# Side-chain substitutions in a minibinder against an SH3 domain-binding glutamic acid-rich-like protein

The target is the SH3 domain-binding glutamic acid-rich-like protein from Sedentaria.

Target sequence: MVIKVYVSLVSGNVLMKVKQEHIRRILDVKKIPYEEIDLASPMCKEEKKFMQEKLKMAEEDLPALPPQIFKDKEHRGDYDGFFHALEAEELYSYLDIDVPKHEVEYIRKLESHRA

Starting binder: MGPAERLRALMRELEALIRGAEAFLRRLERGEQPTEEDVETFKRAFARAQEVGDEIFDAAYEFEDVFRLLLRSVHVFAGAWRLVKRAQRRARAQ

Predicted starting complex, target first:
């Protein structure tokens, strides 16, 4: 189970930089393991090709701008989808991953105190 | 001007740009069709917000209040731009 975040680290576009940083902060705080794939890196040729092929098939009329989020080989969405899921408290469903153990135990503890 | 004063001035400018864009966004959300002048004013504000935001990001993004301001700018300007583009497409289709 691998979350991959496709980013561009040489972009001068502040919108992209802020979106990428927000994803990093949320994944880090929630301790969700992920791999960051820099599309500007020559070491990532295969990942670039993969992302381009997936996004072309899914949305031909829209430019595929970073950041883009995958679980394994399945496209989960862009920053707008991520942010909507985060606000709706549906992030784990959006990423198609299980709730981490530390959150499960914390949630159980909160529910037992309310009871 | 010292570096801290420069940063503070940039943040004040960005807040002003965001507040103007928020007012414009509310008009668009109510269904108002933007005028050509509205769109040009918005484009100038968006371009300036990107310039100011980039400078702020490079200097201070690690601080929570600074990052939250940059994040608000992203949501407001990107949101307004999507609605401007949608309104323009509808006007051309008529």

None of these binders has been made or assayed, so every structure and binding effect here is a prediction.

## Round 1

The binder's Asp58, on helix 2, forms a salt bridge with the target's Lys17. What does p.Asp58Met do to the starting design?

Predicted affinity falls sharply, and the variant has no reliable binding pose. Methionine cannot pair with a positive charge, so losing the bridge is a plausible cause. The starting design remains the incumbent.

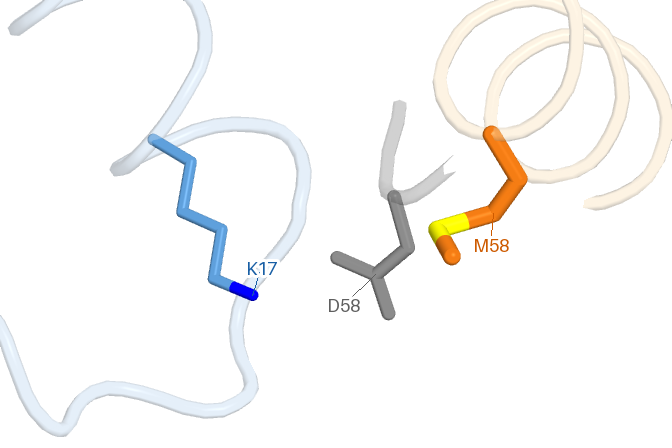
p.Asp58Met beside the target's Lys17, with the old side chain in gray, the new one in orange and target residues in blue. In every panel, a dashed line is a polar contact in that particular model; the text counts only contacts that most of the models share.

## Round 2

Binder Asp54 rests against the target's Val14 and pairs with Lys17, while Phe67, on helix 3, covers Val18, Glu21, His22 and Arg25. How does p.Asp54Val/p.Phe67Met fare?

It underperforms badly in silico, with no dependable placement on the target. A charge and a broad aromatic ring disappear together, so neither substitution can be blamed alone.

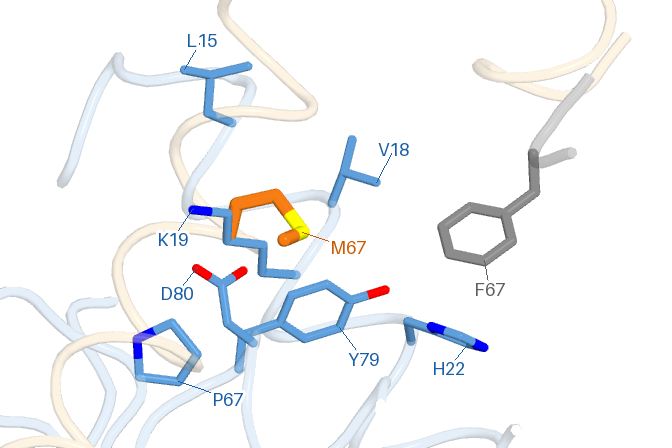
p.Phe67Met overlaid on the earlier pose, with target residues including Val18, Lys19 and His22.

## Round 3

On the binder's helix 3, Val74 sits against the target's Leu15, Val18 and Lys19, and His75 hydrogen-bonds to Tyr79 and leans on Phe83. What follows from p.Val74Leu/p.His75Met?

The variant is predicted to bind far worse, and its position is uncertain. Leucine may crowd a space that suits valine, or methionine may be a poor replacement for histidine's hydrogen-bonding ring.

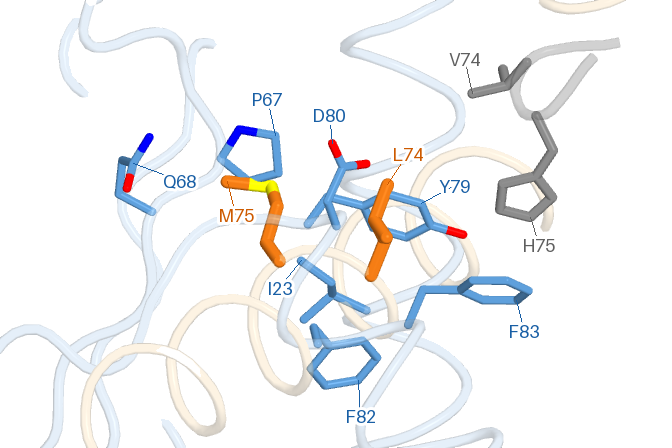
p.Val74Leu/p.His75Met overlaid on the earlier pose, with target residues including Ile23, Tyr79 and Phe83.

## Round 4

The binder's loop residue Glu62 only grazes the target's Arg25, and Arg82, on helix 3, forms a salt bridge with Asp80. Where does p.Glu62Ala/p.Arg82Tyr leave the design?

Predicted affinity drops steeply, and no convincing complex emerges. Tyrosine cannot supply the positive charge that matches Asp80, which makes it the likelier cause, though the pair is not separated.

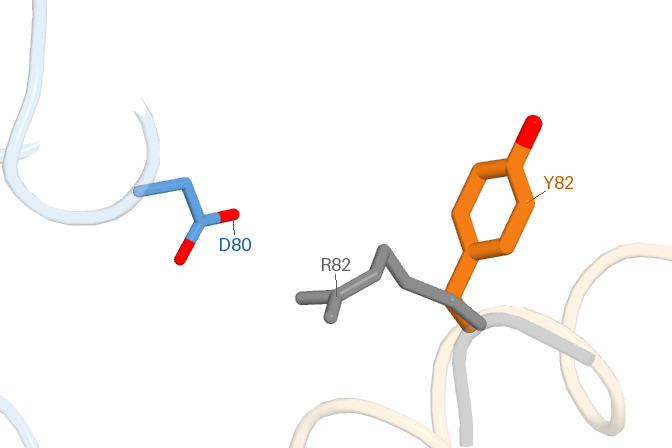
p.Arg82Tyr overlaid on the earlier pose, near the target's Asp80.

## Round 5

Binder Phe57, on helix 2, lies across the target's Lys17, Val18 and Glu21, and Phe67 shares Val18 and Glu21 with it. What is the effect of p.Phe57His/p.Phe67Ser?

This pair is predicted to bind much worse, without a settled pose. Both replacements are smaller and more polar, and together they probably strip away much of the hydrophobic cover over Val18.

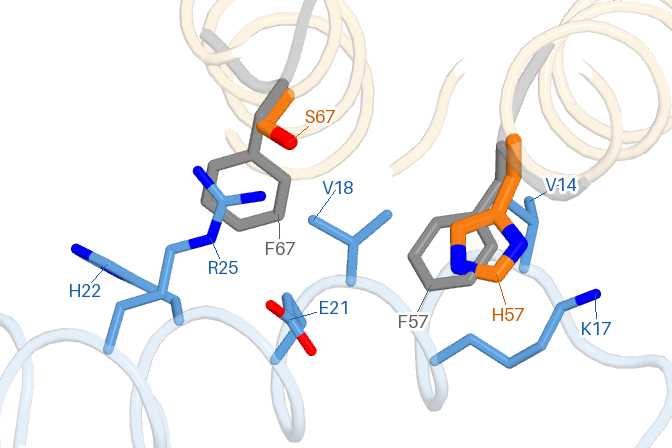
p.Phe57His/p.Phe67Ser overlaid on the earlier pose, with target residues including Lys17, Val18, Glu21 and His22.

## Round 6

Binder Phe67 spans the target's Val18, Glu21, His22 and Arg25, and His75 meets Tyr79 and Phe83. How does p.Phe67Leu/p.His75Leu compare with the incumbent?

It underperforms by a wide margin in silico and cannot be placed with confidence. Leucine is hydrophobic but offers neither a flat face nor a side-chain hydrogen bond, and either lack could matter.

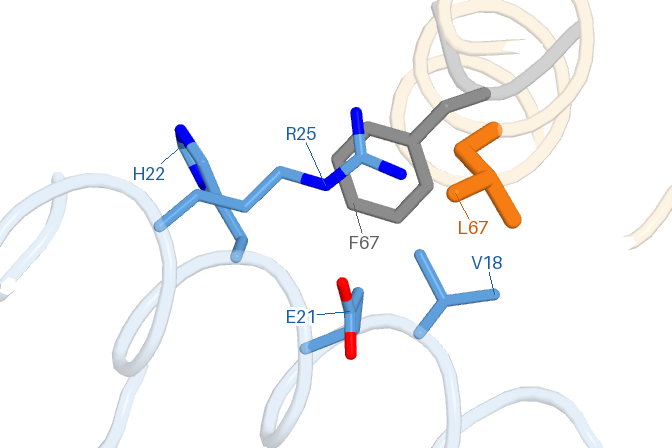
p.Phe67Leu overlaid on the earlier pose, among the target's Val18, Glu21, His22 and Arg25.

## Round 7

The binder's Leu71 touches the target's Val18 and His22, as does Phe67 one turn away, which also reaches Glu21 and Arg25. What happens with p.Phe67Arg/p.Leu71Val?

Predicted affinity falls. Arg67 lies against the target's Arg25, bringing like charges together, and Val71 touches His22 and Phe83. Neither reaches Val18, and binder Tyr61 loses its backbone hydrogen bond to Arg25. Repulsion and thinner packing may both contribute.

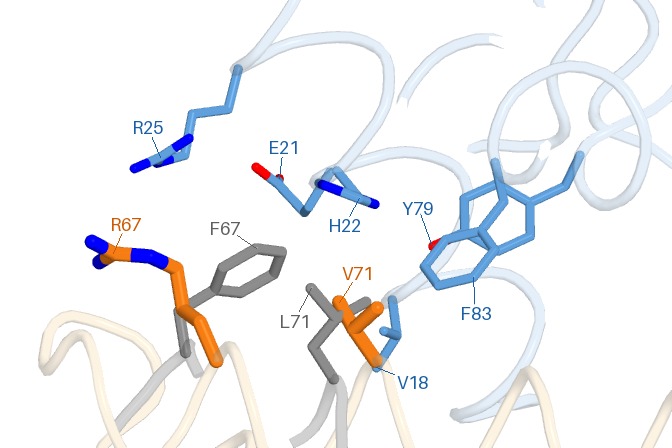
p.Phe67Arg/p.Leu71Val, with target residues including Val18, His22, Arg25 and Phe83.

## Round 8

The incumbent still has Asp58 paired with the target's Lys17. What does p.Asp58Ser bring?

The variant is predicted to bind far worse and lacks a trustworthy pose. Small, polar serine shares this result with long, nonpolar methionine, suggesting that the negative charge is what matters here in the starting design.

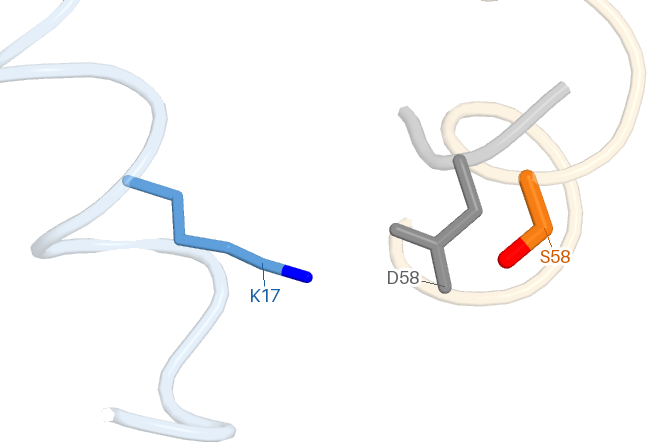
p.Asp58Ser overlaid on the earlier pose, beside the target's Lys17.

## Round 9

Binder Leu70, on helix 3, rests on the target's Val18, and Val74 contacts Leu15, Val18 and Lys19. How does the design respond to p.Leu70Val/p.Val74Met?

Predicted affinity plunges, leaving the binding arrangement unresolved. Valine may fall short of Val18, or methionine may be too long for its space. As in round 3, a larger residue at 74 accompanies a loss, but it is not tested alone.

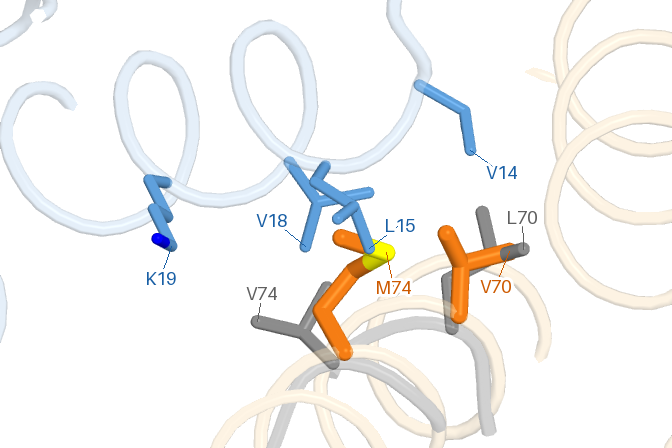
p.Leu70Val/p.Val74Met overlaid on the earlier pose, near the target's Val14, Leu15, Val18 and Lys19.

## Round 10

Binder Asp54, on helix 2, touches the target's Val14 and forms a salt bridge with Lys17. What comes of p.Asp54Ser?

It outperforms the incumbent in silico and takes its place. Ser54 keeps the Val14 contact and gives up the salt bridge. A small neutral residue may sit more comfortably than a carboxylate beside nonpolar Val14, especially with Asp58 still available to Lys17.

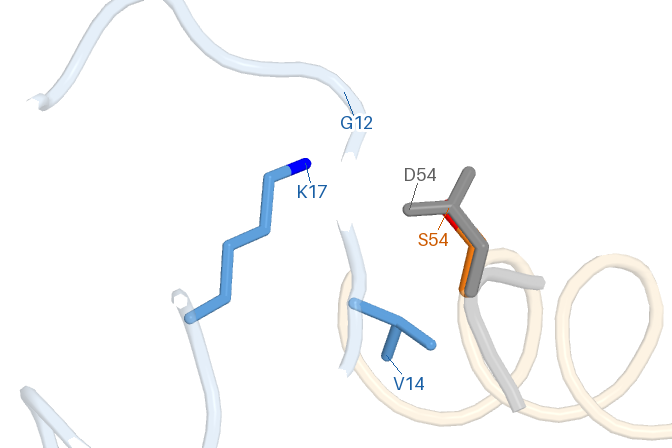
p.Asp54Ser near the target's Gly12, Val14 and Lys17.

## Round 11

Gly53, on the binder's helix 2, makes only glancing contact with the target's Val14. What does p.Gly53Phe do to the Ser54 incumbent?

The variant is predicted to bind much worse, with no credible pose. Glycine has no side chain, and a bulky ring in its place probably collides with the target or with neighboring binder residues.

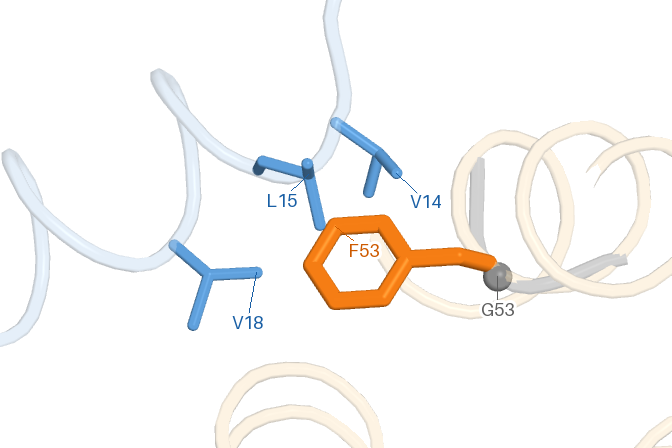
p.Gly53Phe overlaid on the earlier pose, facing the target's Val14, Leu15 and Val18.

## Round 12

Binder Ser54 touches the target's Val14, and Phe67 lies over Val18, Glu21, His22 and Arg25. How does p.Ser54Tyr/p.Phe67Tyr perform?

In silico it underperforms heavily, and its placement is unreliable. Tyrosine may be too large at 54, or its hydroxyl may be hard to bury at 67. Every replacement of Phe67 so far comes with a second substitution, so the case for phenylalanine is indirect.

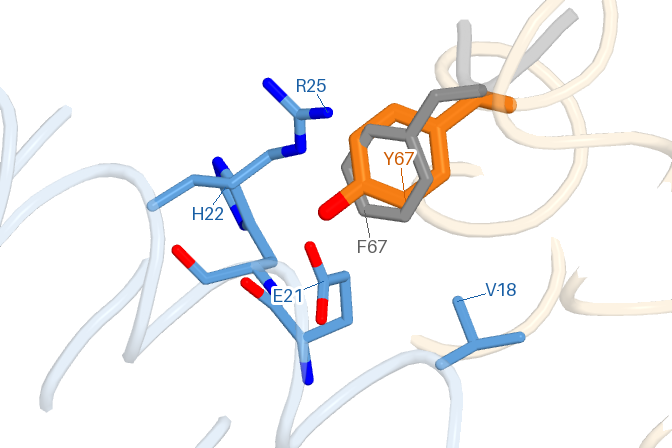
p.Phe67Tyr among the target's Val18, Glu21, His22 and Arg25.

## Round 13

Binder Phe57 contacts the target's Lys17, Val18 and Glu21, while Ala78, on helix 3, has no consistent partner on the target. What results from p.Phe57Trp/p.Ala78Ser?

Predicted affinity rises, and this variant, which retains Ser54, becomes the incumbent. Trp57 keeps phenylalanine's contacts and extends to Val14, whereas Ser78 gains no lasting contact. The larger ring is the likelier source of the gain, although it is not isolated.

Elsewhere, binder Gln50 and Ser54 lose touch with Val14, and the Asp58 salt bridge to Lys17 disappears. That bridge therefore seems dispensable in this setting, perhaps because the broader packing compensates.

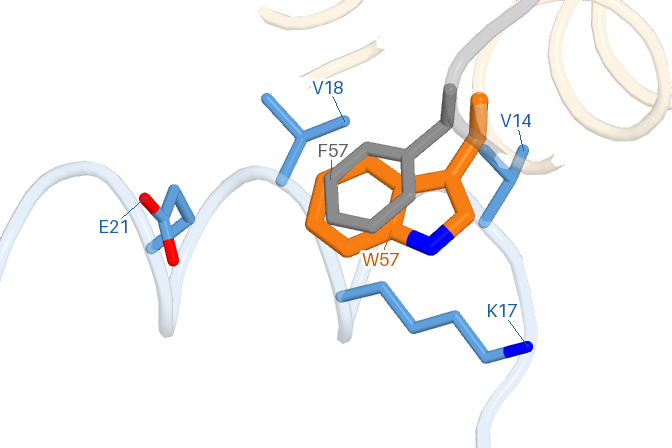
p.Phe57Trp against the target's Val14, Lys17, Val18 and Glu21.

## Round 14

The binder's loop residue Tyr61 leans on the target's Glu21 and makes a backbone hydrogen bond with Arg25, and Leu71 contacts Val18 and His22. What does p.Tyr61Leu/p.Leu71Phe change?

The pair is predicted to bind far worse than the incumbent and yields no secure pose. A backbone bond does not require tyrosine, but losing the ring could shift the loop. Phenylalanine could also overfill the space at 71.

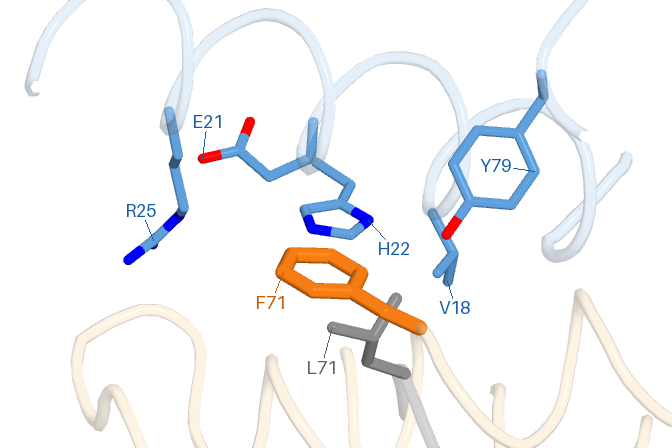
p.Leu71Phe, with target residues including Val18, His22 and Tyr79.

## Round 15

Binder Trp57 covers the target's Val14, Lys17, Val18 and Glu21, and Leu71 meets Val18 and His22. How does p.Trp57Asp/p.Leu71Phe turn out?

Predicted affinity falls a long way, and the pose is again indeterminate. Aspartate removes a large nonpolar surface and puts a negative charge near Glu21. However, Phe71 also appears in round 14 and could account for part or all of both losses.

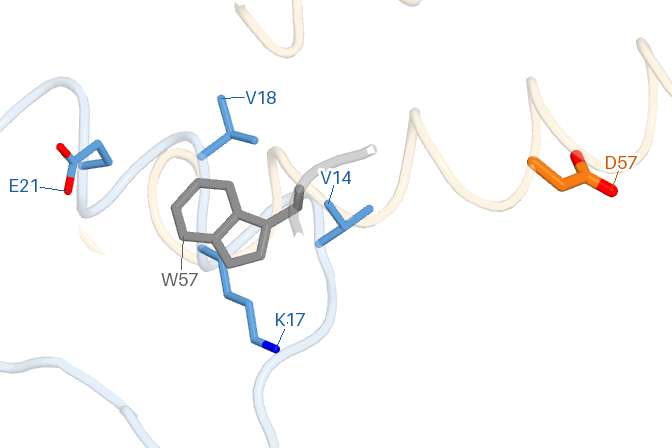
p.Trp57Asp overlaid on the earlier pose, near the target's Val14, Lys17, Val18 and Glu21.

## Round 16

Glu62, in the binder's loop, just brushes the target's Arg25. What is the effect of reversing its charge with p.Glu62Arg?

Predicted affinity is essentially unchanged, and the incumbent stays. Arg62 is just as marginal a contact for Arg25, so the charge here probably counts for little. That tolerance also points toward p.Arg82Tyr as the cause in round 4, without proving it.

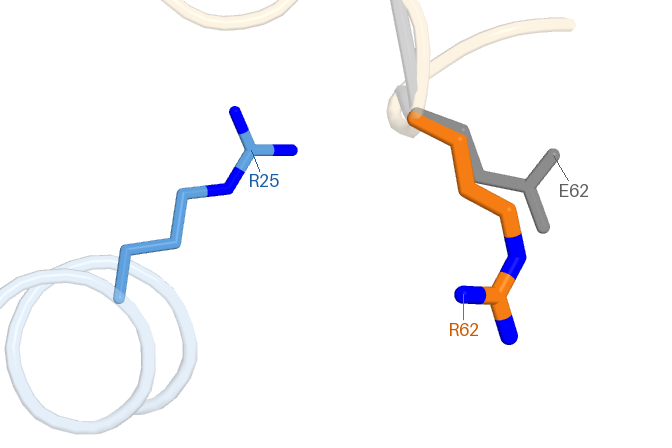
p.Glu62Arg near the target's Arg25.

## The resulting design

The best design overall comes from round 13 and carries p.Asp54Ser/p.Phe57Trp/p.Ala78Ser. It is predicted to bind far better than the starting binder, with a confidently modelled interface.

Final binder: MGPAERLRALMRELEALIRGAEAFLRRLERGEQPTEEDVETFKRAFARAQEVGSEIWDAAYEFEDVFRLLLRSVHVFSGAWRLVKRAQRRARAQ

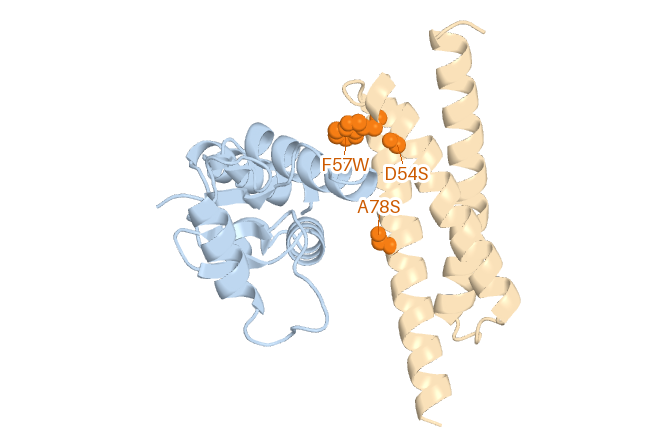
The whole final complex, with the target in pale blue, the binder in pale orange and the side chains that differ from the start as orange spheres.

## What this target wants from a binder

The predictions favor hydrophobic cover for the target helix running from Val14 to Arg25, centered on Val18. The binder supplies it with large aromatics, Trp57 and Phe67, and with aliphatic Leu70, Leu71 and Val74. Phe46 and Gln50 rest against the target's Leu15.

Polar contacts border this core in the final model. Binder Tyr61 touches Glu21 and makes a backbone hydrogen bond with Arg25, which also pairs with binder Glu64. His75 hydrogen-bonds to Tyr79 and lies against it and Phe83, while positive Arg82 matches Asp80. Position 54 does better with small, neutral serine than with aspartate, and position 62 tolerates either charge. Asp58 is worth keeping, since replacing it is costly in the starting design, even though its bridge is absent from the final one.

The predictions argue against bulk at Gly53. Less certainly, because the evidence comes from paired substitutions, they disfavor small or polar residues at 57 and 67, a positive charge at 67 beside Arg25, resizing the aliphatic residues at 70, 71 and 74, and giving up Tyr61, His75 or Arg82.